Nanobody design against a Gemmatimonadota lipocalin-like protein

The target was a lipocalin-like domain-containing protein from Gemmatimonadota, or possibly one domain of it: MRRLAMFALVSTLAACSMDSTGPNGSVAGTYTLQRINGQTLPYTFSSGLRLTSDELTLMSDGTYQDVSRYSDGTSFVDDGDYSEYNGAITFYSSTGETIQGSVSGNVLTQVLNNYTQVFQRN

The starting nanobody, numbered sequentially along its chain, was: DVQLQESGGGLVQAGGSLRLSCAASGSTSSIYKMGWWRQAPGKEREFVARIGIGGDTLLADSVKGRFTISIDSAENTLALQMNRLKPEDTAVYYCFAKARGLYWGQGTQVTVSS

All structures and effects described here came from computation, and none was measured in an experiment.

The first candidate was Tyr32Leu+Gly101Asp. Tyr32, in the nanobody's CDR1, lay against target Phe76 and hydrogen-bonded to the backbone of target Val77, while Gly101 in CDR3 had no lasting contact. Introducing the pair was predicted to raise binding, and it became the baseline. Leu32 touched target Phe76 and Asp78, and Asp101 stayed off the interface. The nanobody also shifted, gaining a hydrogen bond from its Asp56 to target Asn113 and a salt bridge from its Lys98 to target Asp79. Those links may explain the gain, though this candidate could not separate the two changes.

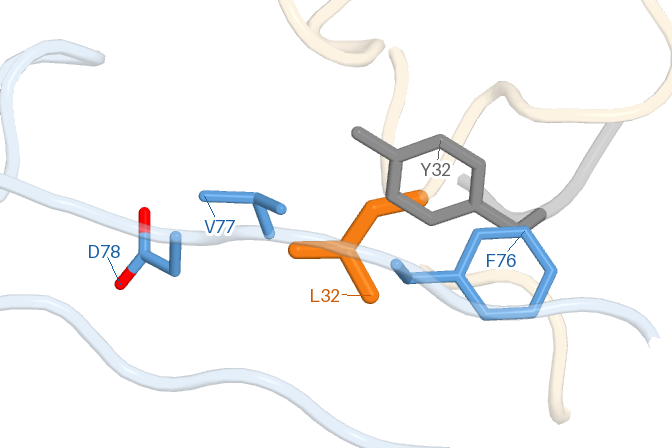
Tyr32Leu beside target Phe76, Val77 and Asp78, with the old side chain gray, the new one orange and target residues blue. Each close-up shows one of several predicted models, with close polar atoms joined by dashes; some don't hold up in repeat predictions, and the text doesn't count them.

Leu32Ile+Leu58Glu replaced the CDR1 leucine resting on target Phe76 and Asp78 and a CDR2 leucine resting on target Glu97. The double mutation severely compromised predicted affinity. No reliable binding arrangement emerged. A glutamate beside target Glu97 could have caused charge repulsion, but the different branching of isoleucine may also have contributed.

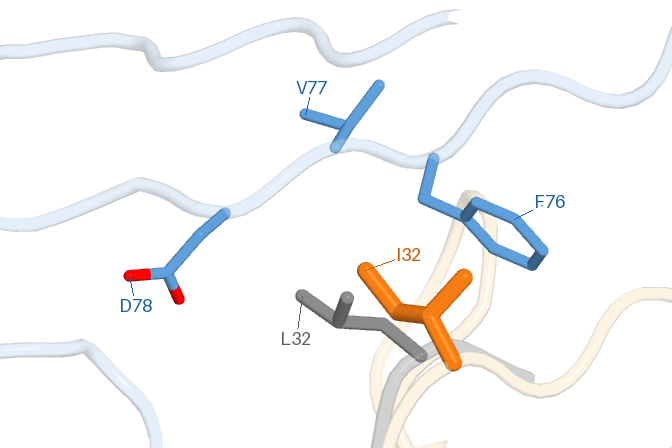
Leu32Ile laid onto the earlier design's pose, with target Phe76, Val77 and Asp78.

In Arg50Lys+Tyr103Phe, the CDR2 arginine had lain against target Glu97 and formed a salt bridge with it, whereas the CDR3 tyrosine had no stable partner. Computed binding went far down, and the nanobody could not be placed with confidence. Lysine keeps the charge but lacks arginine's reach and its broad hydrogen-bonding head. That may have mattered, although loss of the tyrosine hydroxyl could not be ruled out.

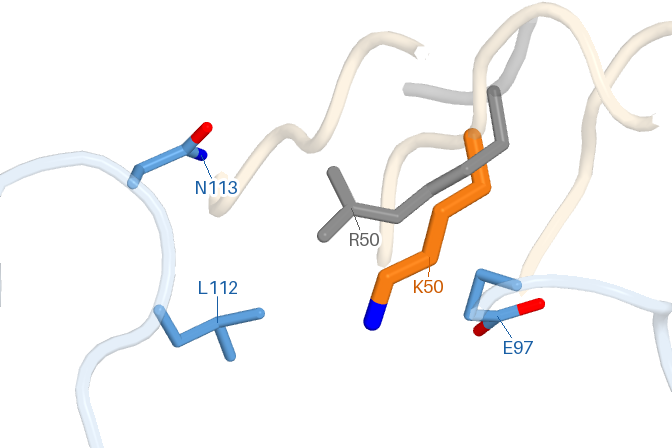
Arg50Lys with target Glu97, Leu112 and Asn113.

Arg100Ser changed a CDR3 residue that made no consistent contact with the target. The variant's predicted affinity sank far below the baseline. Its position on the target was uncertain, and the contacts did not explain why. An effect on loop shape or overall charge was possible.

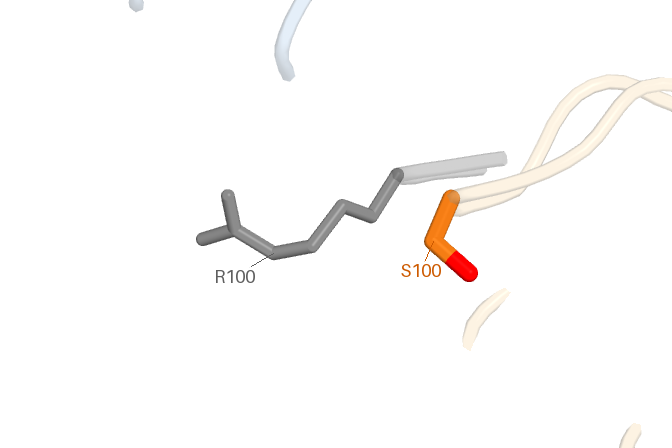
Arg100Ser, with no target residue near enough to draw.

Asp56Ser replaced the CDR2 aspartate that hydrogen-bonded to target Asn113. Introducing it was predicted to lower binding sharply, and no dependable complex was obtained. Serine is shorter and uncharged, so it probably could not stand in for the carboxylate in that bond.

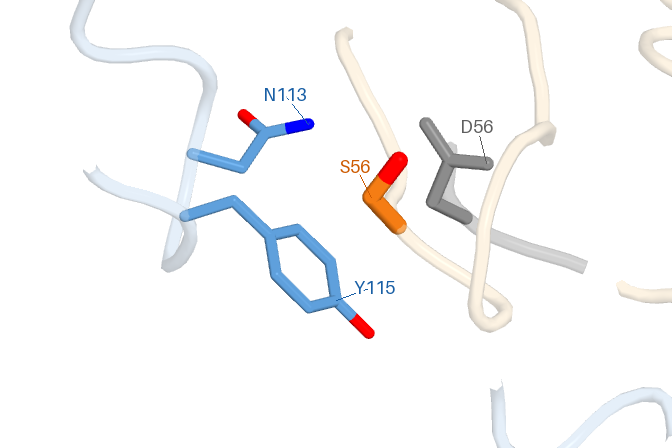
Asp56Ser with target Asn113 and Tyr115.

Gly52Ile added a branched side chain at a CDR2 position with no regular target contact. The mutation boosted modelled affinity and was carried into the baseline. Ile52 found no lasting partner either, and binder Arg50 stopped pressing against target Glu97 while keeping its salt bridge. The contacts did not account for the gain, though replacing a flexible glycine may have steadied the loop.

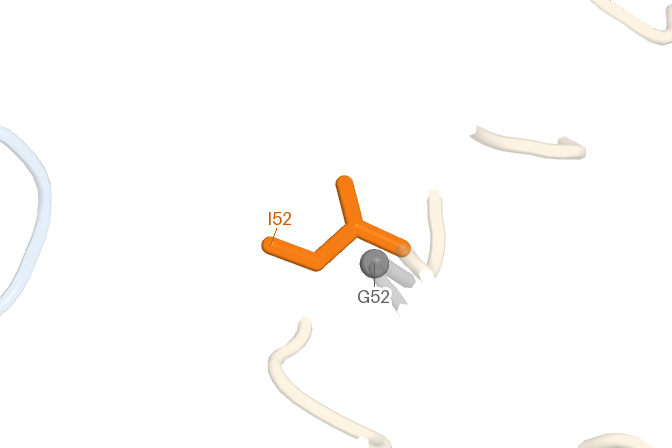
Gly52Ile, with no target residue within drawing range.

Tyr103Arg put a positive charge in place of the CDR3 tyrosine, which had no steady hold on the target. Computed binding dropped steeply. Arg103 also stayed out of contact, but the interface rearranged. Binder Lys33 and Ile52 met target Phe76, and binder Leu58 met target Leu112, while binder Leu32 left target Asp78 and binder Asp56 lost its bond to target Asn113. The effect seemed indirect, perhaps because the tyrosine supported the shape of CDR3.

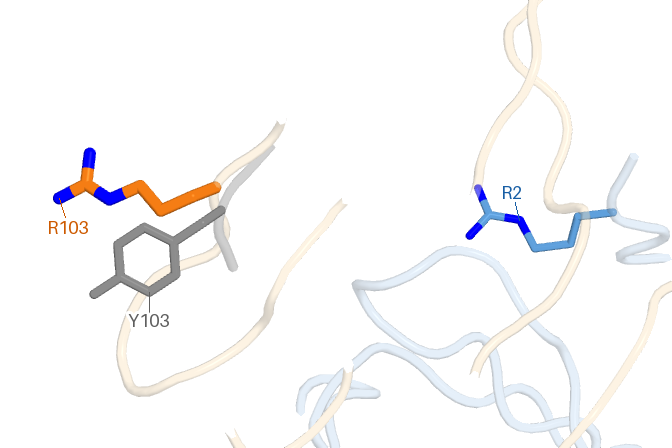
Tyr103Arg with target Arg2.

Ile53Val+Tyr103His altered the same tyrosine and shortened a CDR2 isoleucine that nestled among target Leu49, Tyr70 and Phe76. This variant's predicted affinity fell far below the baseline. Val53 only grazed target Leu49, and His103 made no stable contact. The nanobody shifted, bringing its Leu58 onto target Leu112 and taking its Leu32 off target Asp78. Poorer coverage of the hydrophobic patch was a plausible cause, but the histidine may have shared the blame.

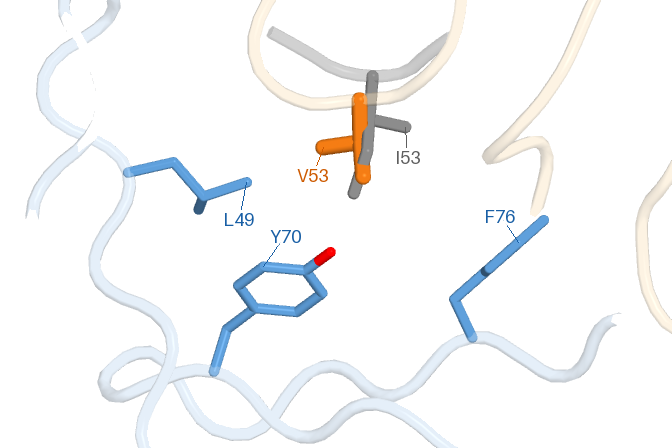
Ile53Val with target Leu49, Tyr70 and Phe76.

Gly54Leu+Phe96Leu changed a CDR2 glycine that brushed target Ser47 and Leu49, and a CDR3 phenylalanine that sat on target Thr95. Introducing the two leucines was expected to lower binding greatly. The model did not settle on a credible complex. Crowding at position 54, loss of the flat ring at position 96, or both could have been responsible.

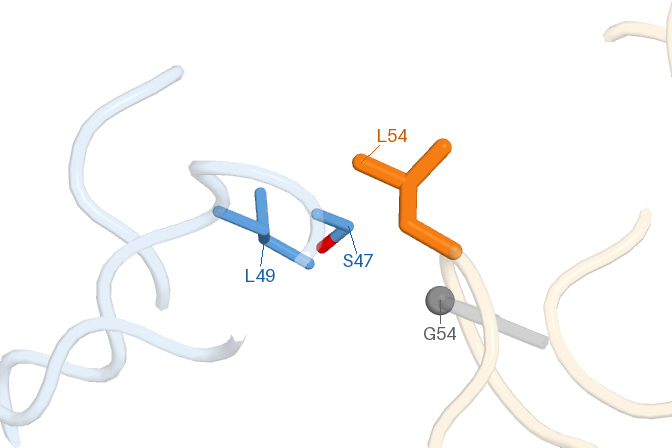
Gly54Leu with target Ser47 and Leu49.

Lys98Arg exchanged the CDR3 lysine that formed a salt bridge with target Asp79 and leaned on target Thr95. The mutation badly compromised computed affinity, leaving no trustworthy structure to inspect. Since the charge was unchanged, the site probably depended on the size and shape of lysine as well.

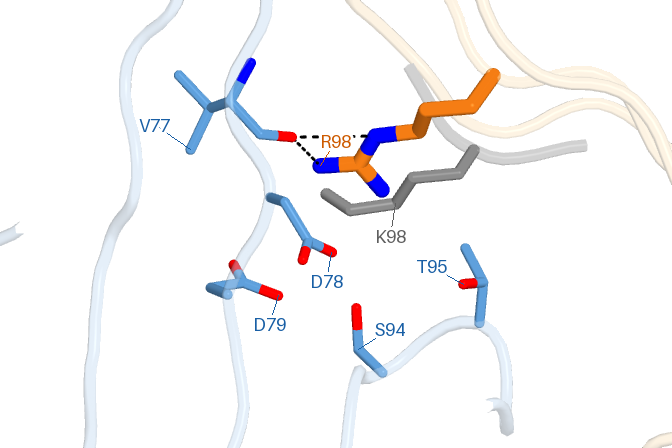
Lys98Arg with target Val77, Asp78, Asp79, Ser94 and Thr95.

Phe96Ser put a small polar residue in place of the CDR3 ring that covered target Thr95. Predicted binding went down heavily, and the nanobody had no well-defined placement. Serine would offer little nonpolar surface to the threonine's methyl group and may have left a gap.

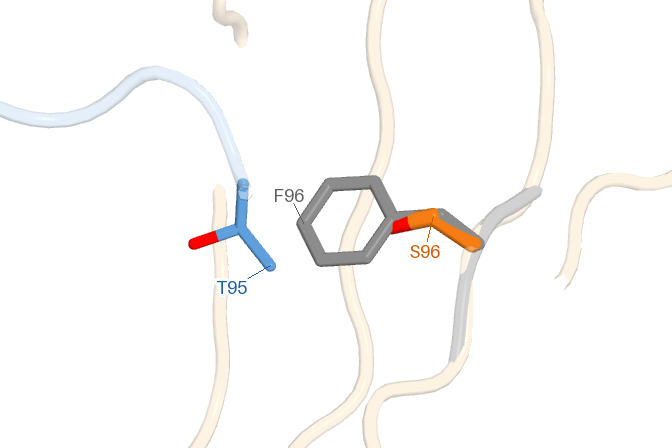
Phe96Ser laid onto the earlier design's pose, with target Thr95.

Ile31Leu+Leu102Ile swapped two residues for their isomers. Ile31 in CDR1 lightly touched target Phe76, and Leu102 in CDR3 rested on target Ser94. The variant's modelled affinity sank below the baseline. Leu31 remained marginal, Ile102 reached both target Ser94 and Thr95, and binder Asp56 came against target Tyr115. These added contacts did not explain the loss, which could not be assigned to either change.

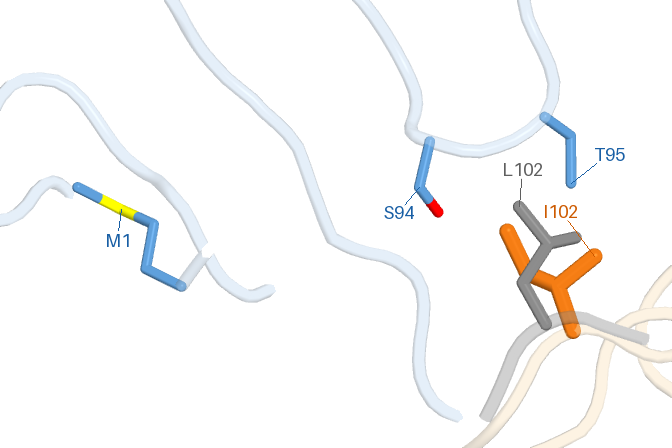
Leu102Ile with target Met1, Ser94 and Thr95.

Leu32Tyr restored the original CDR1 residue where leucine touched target Phe76 and Asp78. Introducing it was predicted to lower binding. Tyr32 lay against target Phe76 and Val77, with hydrogen bonds to the Val77 backbone and to Asp78. Binder Asp56 gained contact with target Tyr115 but lost its bond to Asn113, and binder Lys98 lost its salt bridge to target Asp79. These were the two links gained by the first candidate, which suggested that the smaller leucine let the whole nanobody seat better, outweighing tyrosine's local hydrogen bonds.

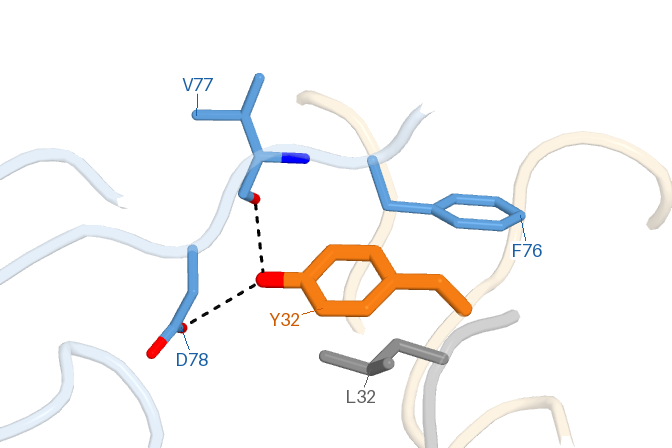
Leu32Tyr with target Phe76, Val77 and Asp78.

Phe96Met replaced the CDR3 ring on target Thr95 with a flexible hydrophobic chain. The mutation strongly compromised predicted affinity, and no convincing bound structure was found. Taken with the serine variant, this implied that hydrophobicity alone was insufficient and that the ring's bulk or rigidity mattered.

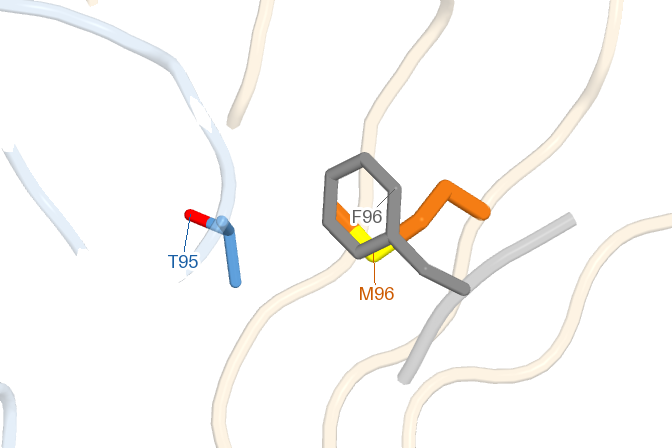
Phe96Met with target Thr95.

Gly55Ile enlarged a CDR2 glycine that had no persistent target contact. Computed binding went up, and the change joined the baseline. Ile55 settled against target Phe45, Leu49 and Tyr70. Binder Lys33 and Lys98 gained contact with target Phe76, as did binder Asp56 with target Tyr115. In exchange, binder Ile53 left target Leu49 and Phe76, and binder Leu32 left target Asp78. The new isoleucine apparently took over part of the hydrophobic patch from Ile53 and extended coverage to target Phe45, probably shielding it better from water.

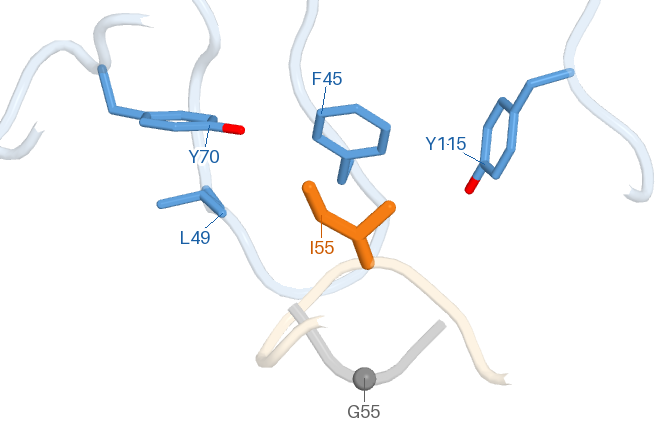
Gly55Ile with target Phe45, Leu49, Tyr70 and Tyr115, the old binder laid onto the new pose.

Lys98His replaced the CDR3 lysine, which by then touched target Phe76 and Thr95, hydrogen-bonded to the Val77 backbone and paired with Asp79. The variant's predicted affinity fell below the baseline. His98 kept the bond to target Val77 and the contact with Thr95, but lost Phe76 and the salt bridge. Being shorter and mostly neutral, histidine was probably a poor partner for the aspartate.

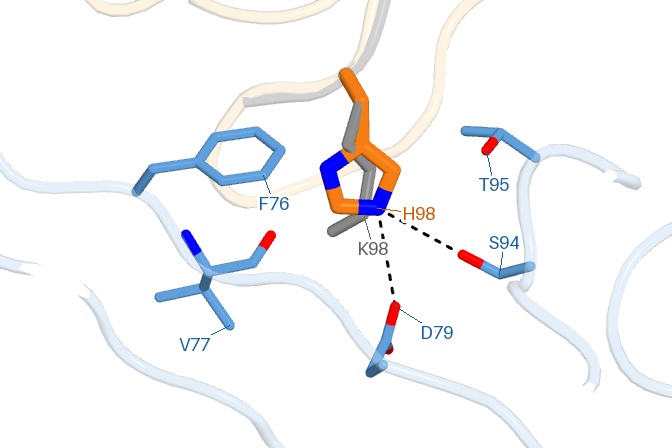
Lys98His with target Phe76, Val77, Asp79, Ser94 and Thr95, the old binder laid onto the new pose.

The best design overall carried Tyr32Leu+Gly52Ile+Gly55Ile+Gly101Asp. It was predicted to bind far better than the starting nanobody, and its interface was modelled with confidence.

Its sequence was: DVQLQESGGGLVQAGGSLRLSCAASGSTSSILKMGWWRQAPGKEREFVARIIIGIDTLLADSVKGRFTISIDSAENTLALQMNRLKPEDTAVYYCFAKARDLYWGQGTQVTVSS

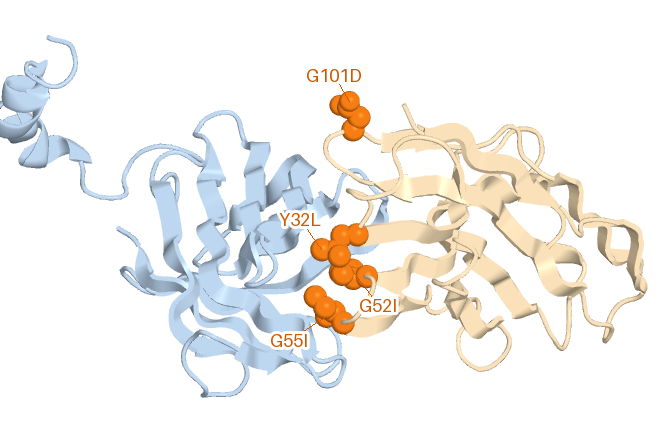
The whole final complex, with the target pale blue, the binder pale orange and the side chains that differ from the start as orange spheres.

The predictions favored branched aliphatic residues against the target's hydrophobic patch, with binder Leu32 on target Tyr70 and Phe76 and binder Ile55 on target Phe45, Leu49 and Tyr70. They also favored positive partners for the acidic residues nearby. Binder Lys33 paired with target Asp78 and Glu97, binder Arg50 with target Glu97, and binder Lys98 with target Asp79, where lysine outperformed both arginine and histidine.

Target Thr95 was surrounded by binder Lys33, Lys98, framework Trp37 and Phe96, the last preferred over the non-aromatic residues tried. Binder Leu58 and framework Phe47 lay against target Glu97. In CDR2, the Asp56 carboxylate was worth keeping, and that residue and the Thr57 backbone bonded to target Asn113, while the Gly54 backbone bonded to target Ser47.

The predictions argued against tyrosine at binder position 32, against removing the ring at 96, and against assuming that a similar side chain would preserve a salt bridge. They also favored retaining binder Arg100 and Tyr103 and placing isoleucine at 52, although none of these held the target steadily, so a position without direct contacts was not necessarily free to vary.